Biochemist: The site on this HTH araC/xylS-type domain-containing protein from Eubacteriales mixes greasy leucines with charged side chains and polar backbone. How can a nanobody cover the former without stranding the latter away from water?

The target is: MRVKTAKQLLASSALTVTEIAGLLGFSSSQHFAASFKLYEGKTPTQYRCFAKEQNGLHNGKGRAARSRE

The starting nanobody is: QVQLQESGGGLVQAGDSLRLSCTTSGSTSGITIVGWFRQAPGEEREFGASISWDGATYYADSVKGRFTISRDNAKNTVYLQMNSLKAEDTAVYYCAAVQQLTLFGGPVELYWGQGTQVTVSS

Predicted starting complex, target first:
């Protein structure tokens, strides 16, 4: 159950992996990462990168017009 | 939309206690986790404590045994009781709420309060 919530927080928030581990009550960020990889097949960082590309959460690319025109 | 308002911060001396409150308002249905984070000047934000809908609580090692998180659902308020405060606890404290609009696997929203300053003088 906690892994499903972690997936959504990784995809939709700027919380760090360590912050998510704490918020969801994992004993360490290392334990969180191991549990997440076991269930998901990706590390939390890999999952965030994957989810960010699909969701367009990388604001710098979407904001290029505001910064660089 | 969910709004969060922290209160109860202030200036205290080492060894003192403070209780922070985080009151949620707006469309609060589906809030499953409320947590407290803190950020000292020049440092990265760190997790402090959280409480889940089912009453489970979690604490960072740095505050375990000194801080207690609790909830009053009738008031839509989460409390952080901070005892035996130390200078290193000086920070802006933020509450955050995770809202799940559907059962497991659905989208989640994360909301933040504006923060409340806690200053512990030695």
């Amino acid at each position: 159950m906690r892994v499903k919530t972690a997936k959504q927080l990784l995809a939709s928030s700027a919380l760090t992996v360590t912050e998510i581990a704490g918020l969801l009550g994992f004993s360490s960020s290392q334990h969180f990462a191991a549990s997440f990889k076991l269930y998901e097949g990706k590390t939390p960082t890999q999952y965030r990168c994957f989810a960010k590309e699909q969701n367009g959460l990388h604001n710098g690319k979407g904001r290029a017009a505001r910064s660089r025109e | 939309q969910v709004q969060l308002q922290e209160s109860g911060g202030g200036l205290v001396q080492a060894g003192d206690s403070l209780r922070l409150s985080c009151t949620t308002s707006g469309s609060t249905s589906g809030i499953t986790i409320v947590g407290w984070f803190r950020q000292a000047p020049g440092e990265e934000r760190e997790f402090g404590a959280s409480i889940s809908w089912d009453g489970a609580t979690y604490y960072a090692d740095s505050v375990k045994g000194r801080f207690t998180i609790s909830r009053d659902n009738a008031k839509n308020t989460v409390y952080l009781q901070m005892n035996s405060l130390k200078a290193e606890d000086t920070a802006v404290y933020y509450c955050a709420a995770v809202q799940q609009l559907t059962l497991f696997g659905g989208p989640v929203e994360l909301y933040w309060g504006q923060g409340t300053q806690v200053t512990v003088s030695s």

Structural biologist: Every structure and binding verdict here is computed, not measured. Numbering runs sequentially along each chain, without an antibody scheme. Each step modifies the incumbent, the best binder so far.

Biochemist: Should I expect V98D, in CDR3, to boost binding?

Structural biologist: No, expect a steep decline. V98 rests against target L9, whereas the aspartate variant has no reliable pose. Burying a charge beside leucine is probably costly.

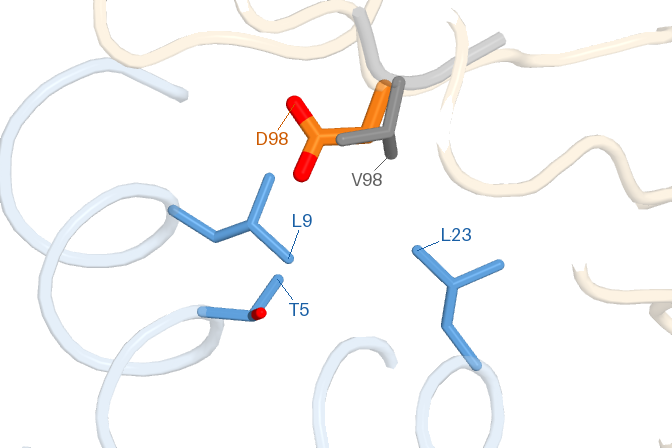
V98D is overlaid on the earlier pose near target T5, L9 and L23, with the old side chain gray, the new orange and target residues blue. Each close-up shows one of several predicted models, with close polar atoms joined by dashes; a bond that most other predictions lack is treated as absent in the text.

Biochemist: How does a variant with Y58E in CDR2, plus G106Y and L110V in CDR3, compare?

Structural biologist: It is predicted to bind far more weakly. Originally Y58 covers target L24 and G25, G106 grazes target Q8, and L110 meets target L15. The variant cannot be placed confidently, and no single substitution can be blamed.

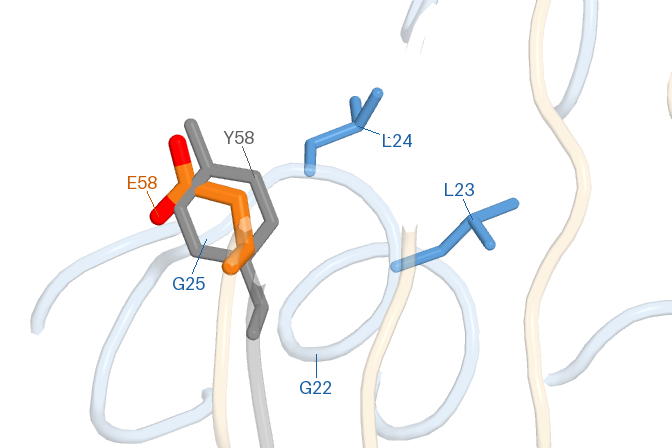
Y58E is shown with target G22, L23, L24 and G25.

Biochemist: Does G106L make a better binder?

Structural biologist: No, they're predicted to be on par. A glancing contact with target Q8 becomes a hydrogen bond from the binder's backbone, without evident benefit. The starting design stays.

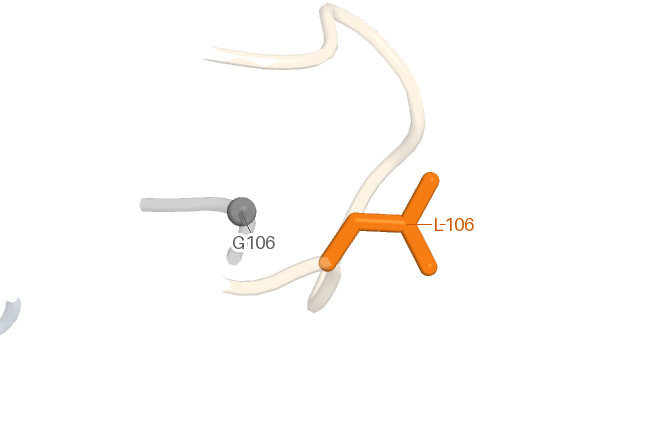
G106L is shown with no target residue close enough to draw.

Biochemist: Does G35K, in CDR1, push affinity up or down?

Structural biologist: Far down in the prediction, with no dependable pose. G35 only brushes target L23, but there may be no room there for a long, charged side chain.

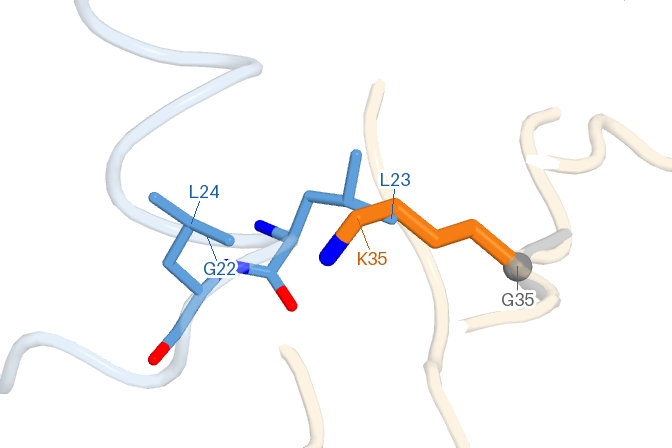
G35K is overlaid on the earlier pose beside target G22, L23 and L24.

Biochemist: Does S52T, in CDR2, raise, lower or preserve binding?

Structural biologist: It raises predicted binding and joins the incumbent. Threonine adds a methyl group, but neither residue touches the target consistently, so the contacts don't explain the gain.

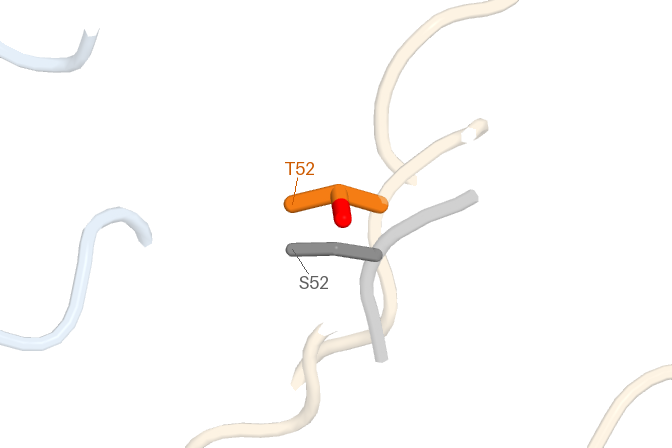
S52T appears with no target residue within drawing range.

Biochemist: Should I expect a boost from S50T, also in CDR2?

Structural biologist: No, expect a decline. Both residues lie against target L23 and hydrogen-bond to its backbone. Elsewhere, binder R45 gains packing against target E19, while binder Y58 loses target L24. The extra methyl may shift the fit.

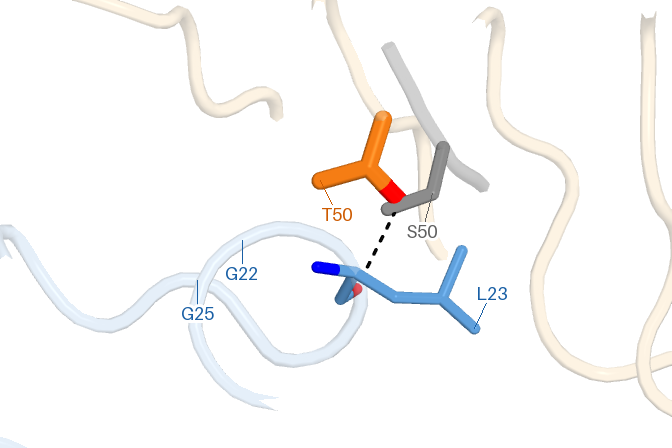
S50T is shown beside target G22, L23 and G25.

Biochemist: How does V108S, in CDR3, compare with the incumbent?

Structural biologist: Its modelled binding is much weaker. V108 leans on target Q8, and with serine no convincing pose emerges. A small polar group probably cannot replace valine's packing surface.

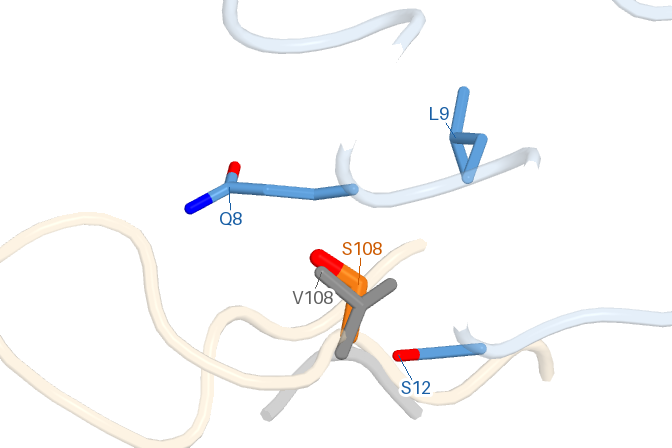
V108S is overlaid on the earlier pose near target Q8, L9 and S12.

Biochemist: Is the L103F version a better binder?

Structural biologist: No, the predictions put them level. Neither leucine nor the larger aromatic ring holds a lasting target contact from this CDR3 position, and L103 stays.

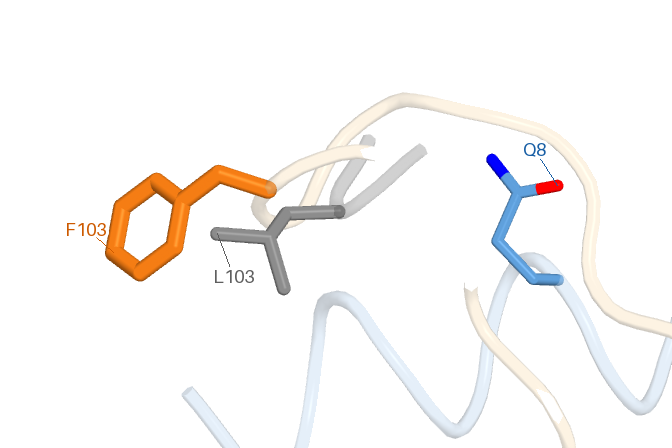
L103F is shown with target Q8.

Biochemist: Which way does Y58L move affinity?

Structural biologist: Sharply down, as computed. Tyrosine lies over target L24 and G25, while the leucine variant finds no trustworthy pose. Hydrophobicity alone seems insufficient where this target helix gives way to a loop.

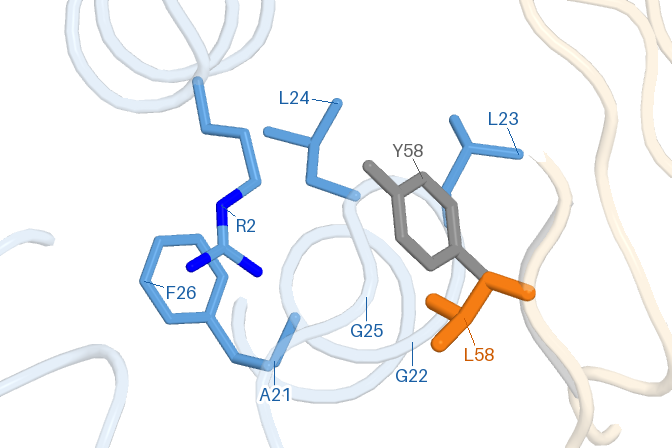
Y58L is overlaid on the earlier pose near target G22, L24, G25 and F26.

Biochemist: Does Y58K raise, lower or preserve binding?

Structural biologist: It greatly lowers predicted binding. No reliable arrangement replaces tyrosine's packing on target L24 and G25. A flexible, charged chain may fit this backbone-rich patch poorly.

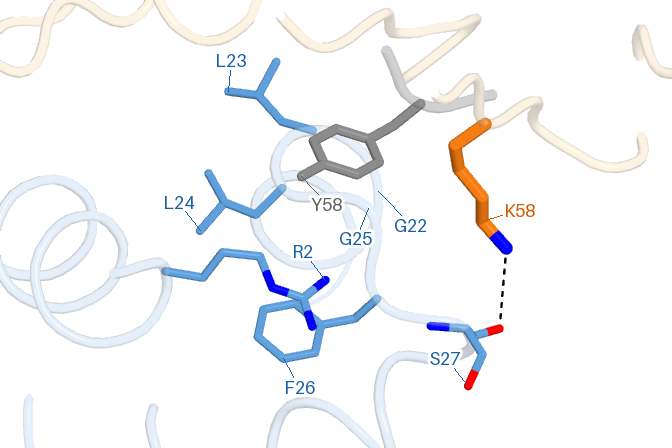
Y58K is shown with target residues including R2, G22, L24 and G25.

Biochemist: Should I expect Y58L with the CDR3 substitutions V98I and Q100Y to help?

Structural biologist: No, expect a large decline. In the incumbent, Y58 covers target L24 and G25, V98 meets target L9, and Q100 hydrogen-bonds to target Q8. The variant has no credible pose. Y58L is damaging alone, so its companions cannot be judged.

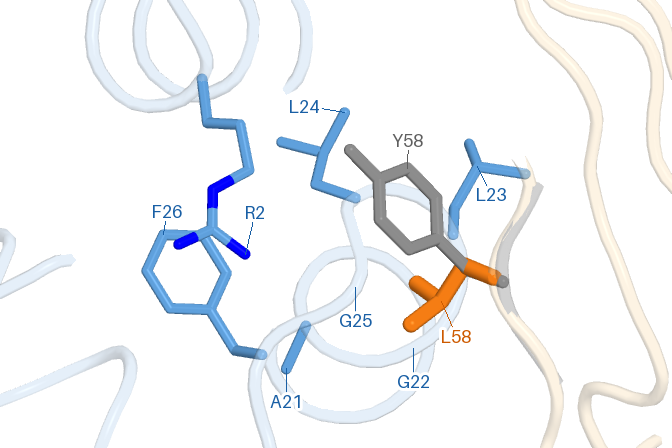
Y58L from this combination is overlaid on the earlier pose near target G22, L24 and G25.

Biochemist: How does the Y58N variant bind by comparison?

Structural biologist: More tightly, by prediction, and it becomes the incumbent. N58 gives up target L24, keeps target G25 and hydrogen-bonds to the backbone of target G22. Binder S50 also gains a bond to that backbone, and binder V98 now meets target L23. A short, neutral amide plausibly satisfies the helix end in a way leucine and lysine cannot, more than repaying the lost ring.

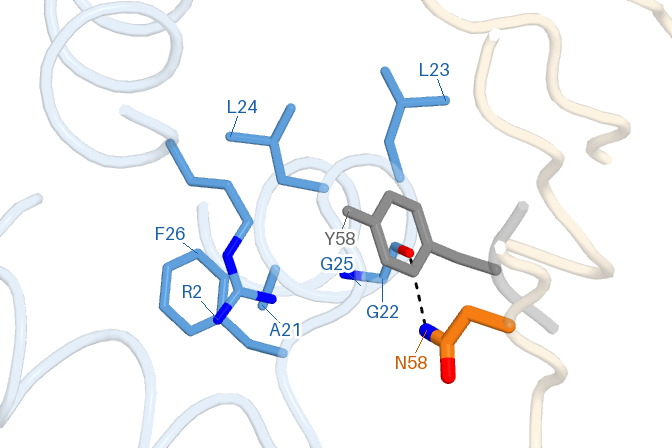
Y58N is shown near target G22, L24, G25 and F26.

Biochemist: Is the L110I version a better binder?

Structural biologist: No, it's predicted to be far poorer. Both isomers touch target L15. The backbones of binder G106 and V108 gain hydrogen bonds to target Q8 and S12 respectively, while binder S50 loses its bond to target G22. Branching nearer the backbone may shift the fit, though these contacts hardly explain so large a drop.

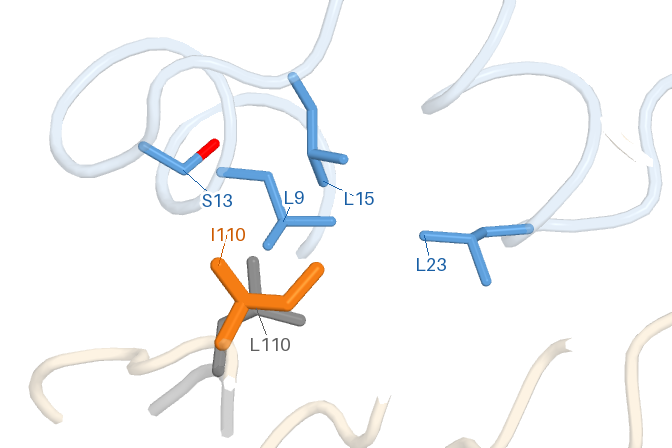
L110I is shown among target L9, S13, L15 and L23.

Biochemist: Do G35N, S50D and P107I, one in each CDR, together push affinity up or down?

Structural biologist: Far down, the prediction says, leaving no settled pose. Beforehand, G35 skims target L23, P107 skims target Q8, and S50 bonds to the backbone of target G22 and L23. Aspartate would normally be unable to donate such hydrogen bonds, a plausible cause that this step doesn't isolate.

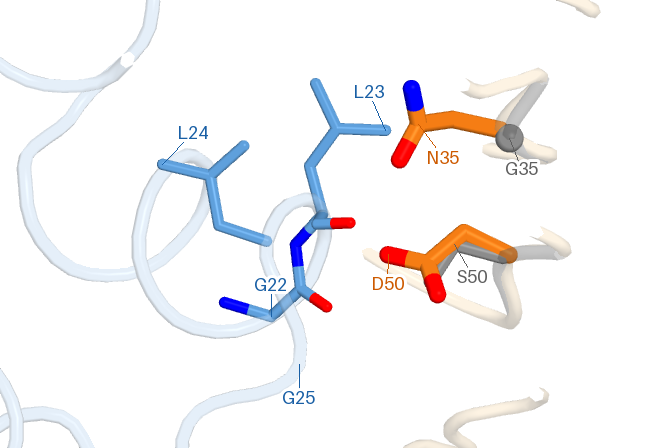
S50D and G35N are overlaid on the earlier pose near target G22, L23, L24 and G25.

Biochemist: Do Q100E, G106L and P107T, all in CDR3, raise, lower or preserve binding?

Structural biologist: Together they raise predicted binding, and all are carried forward. Q100 only grazes target T5, whereas E100 hydrogen-bonds to it and forms a salt bridge with target R2. Where G106 brushes target Q8, L106 bonds to it through its own backbone and lies against target K4. T107, like proline, scarcely reaches target Q8.

Binder I33 also gains packing on target R2 and L24, and binder V108 a backbone hydrogen bond to target Q8. Charge pairing is an attractive explanation, since G106L alone is neutral in the starting design, but the credit belongs to the trio.

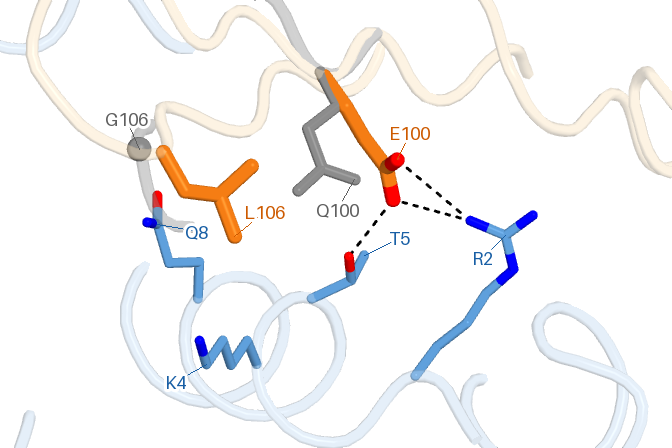
Q100E and G106L are shown near target R2, K4, T5 and Q8, with the old binder overlaid on the new pose.

Biochemist: Should I expect L103G to boost binding?

Structural biologist: No, expect no real change. Neither residue steadily engages the target, so this side chain appears dispensable. The incumbent stands.

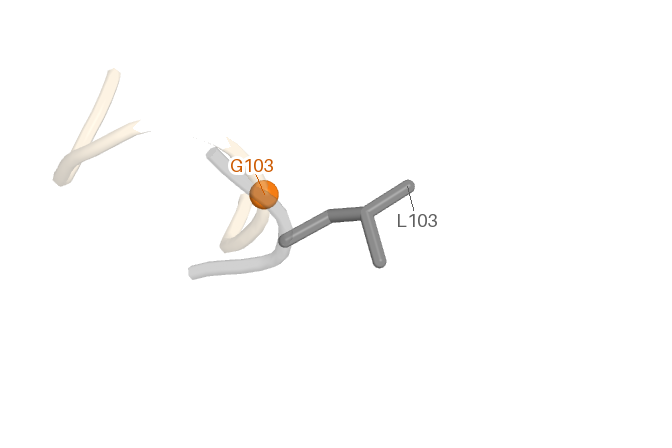
L103G appears with no target residue near enough to draw.

Biochemist: How does Y111W, in CDR3, compare?

Structural biologist: It is modelled to bind about as the incumbent does, and isn't kept. Neither aromatic ring makes a persistent target contact.

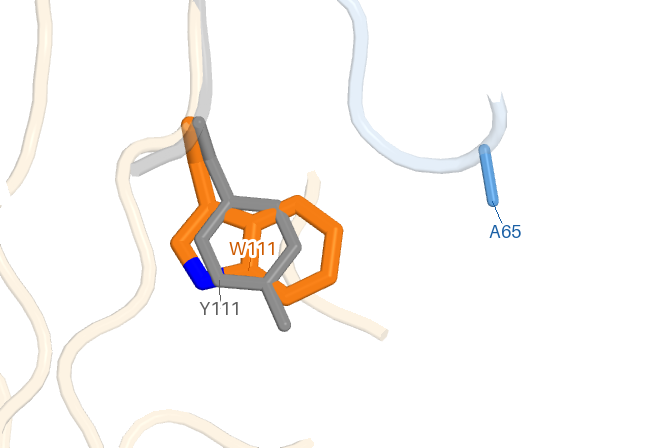
Y111W is shown with target A65.

Biochemist: Which design is best overall?

Structural biologist: The one carrying S52T, Y58N, Q100E, G106L and P107T. It has a confidently modelled interface and is predicted to bind far better than the start.

Its sequence is: QVQLQESGGGLVQAGDSLRLSCTTSGSTSGITIVGWFRQAPGEEREFGASITWDGATNYADSVKGRFTISRDNAKNTVYLQMNSLKAEDTAVYYCAAVQELTLFGLTVELYWGQGTQVTVSS

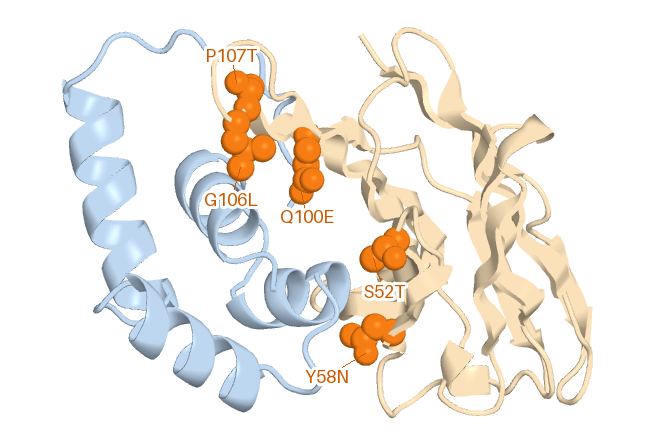
The final complex shows the target in pale blue and the binder in pale orange, with side chains that differ from the start as orange spheres.

Biochemist: So what does this target want from a binder?

Structural biologist: The predictions favor a hydrophobic cover for its leucines. Binder I33, F37, F47 and V98 surround target L23, binder F37, L110 and W112 meet target L15, and binder V108 lies along target T5, Q8 and L9.

Around that cover, they favor closely matched polar groups. The binder's small, neutral S50 and N58 both bond to the backbone of target G22, and to that of target L23 and F26 respectively. Binder R45 pairs with target E19, and binder E100 with target R2, while binder L106 rests on target K4. Threonine is preferred at binder position 52 for reasons the contacts leave open, whereas positions 103 and 111 seem indifferent to the substitutions tried.

In the binder, the predictions argue against aspartate at 98, lysine at 35, serine at 108, and leucine or lysine at 58. Even S50T and L110I lower predicted binding, so at those contacts shape appears to matter as well as chemical class.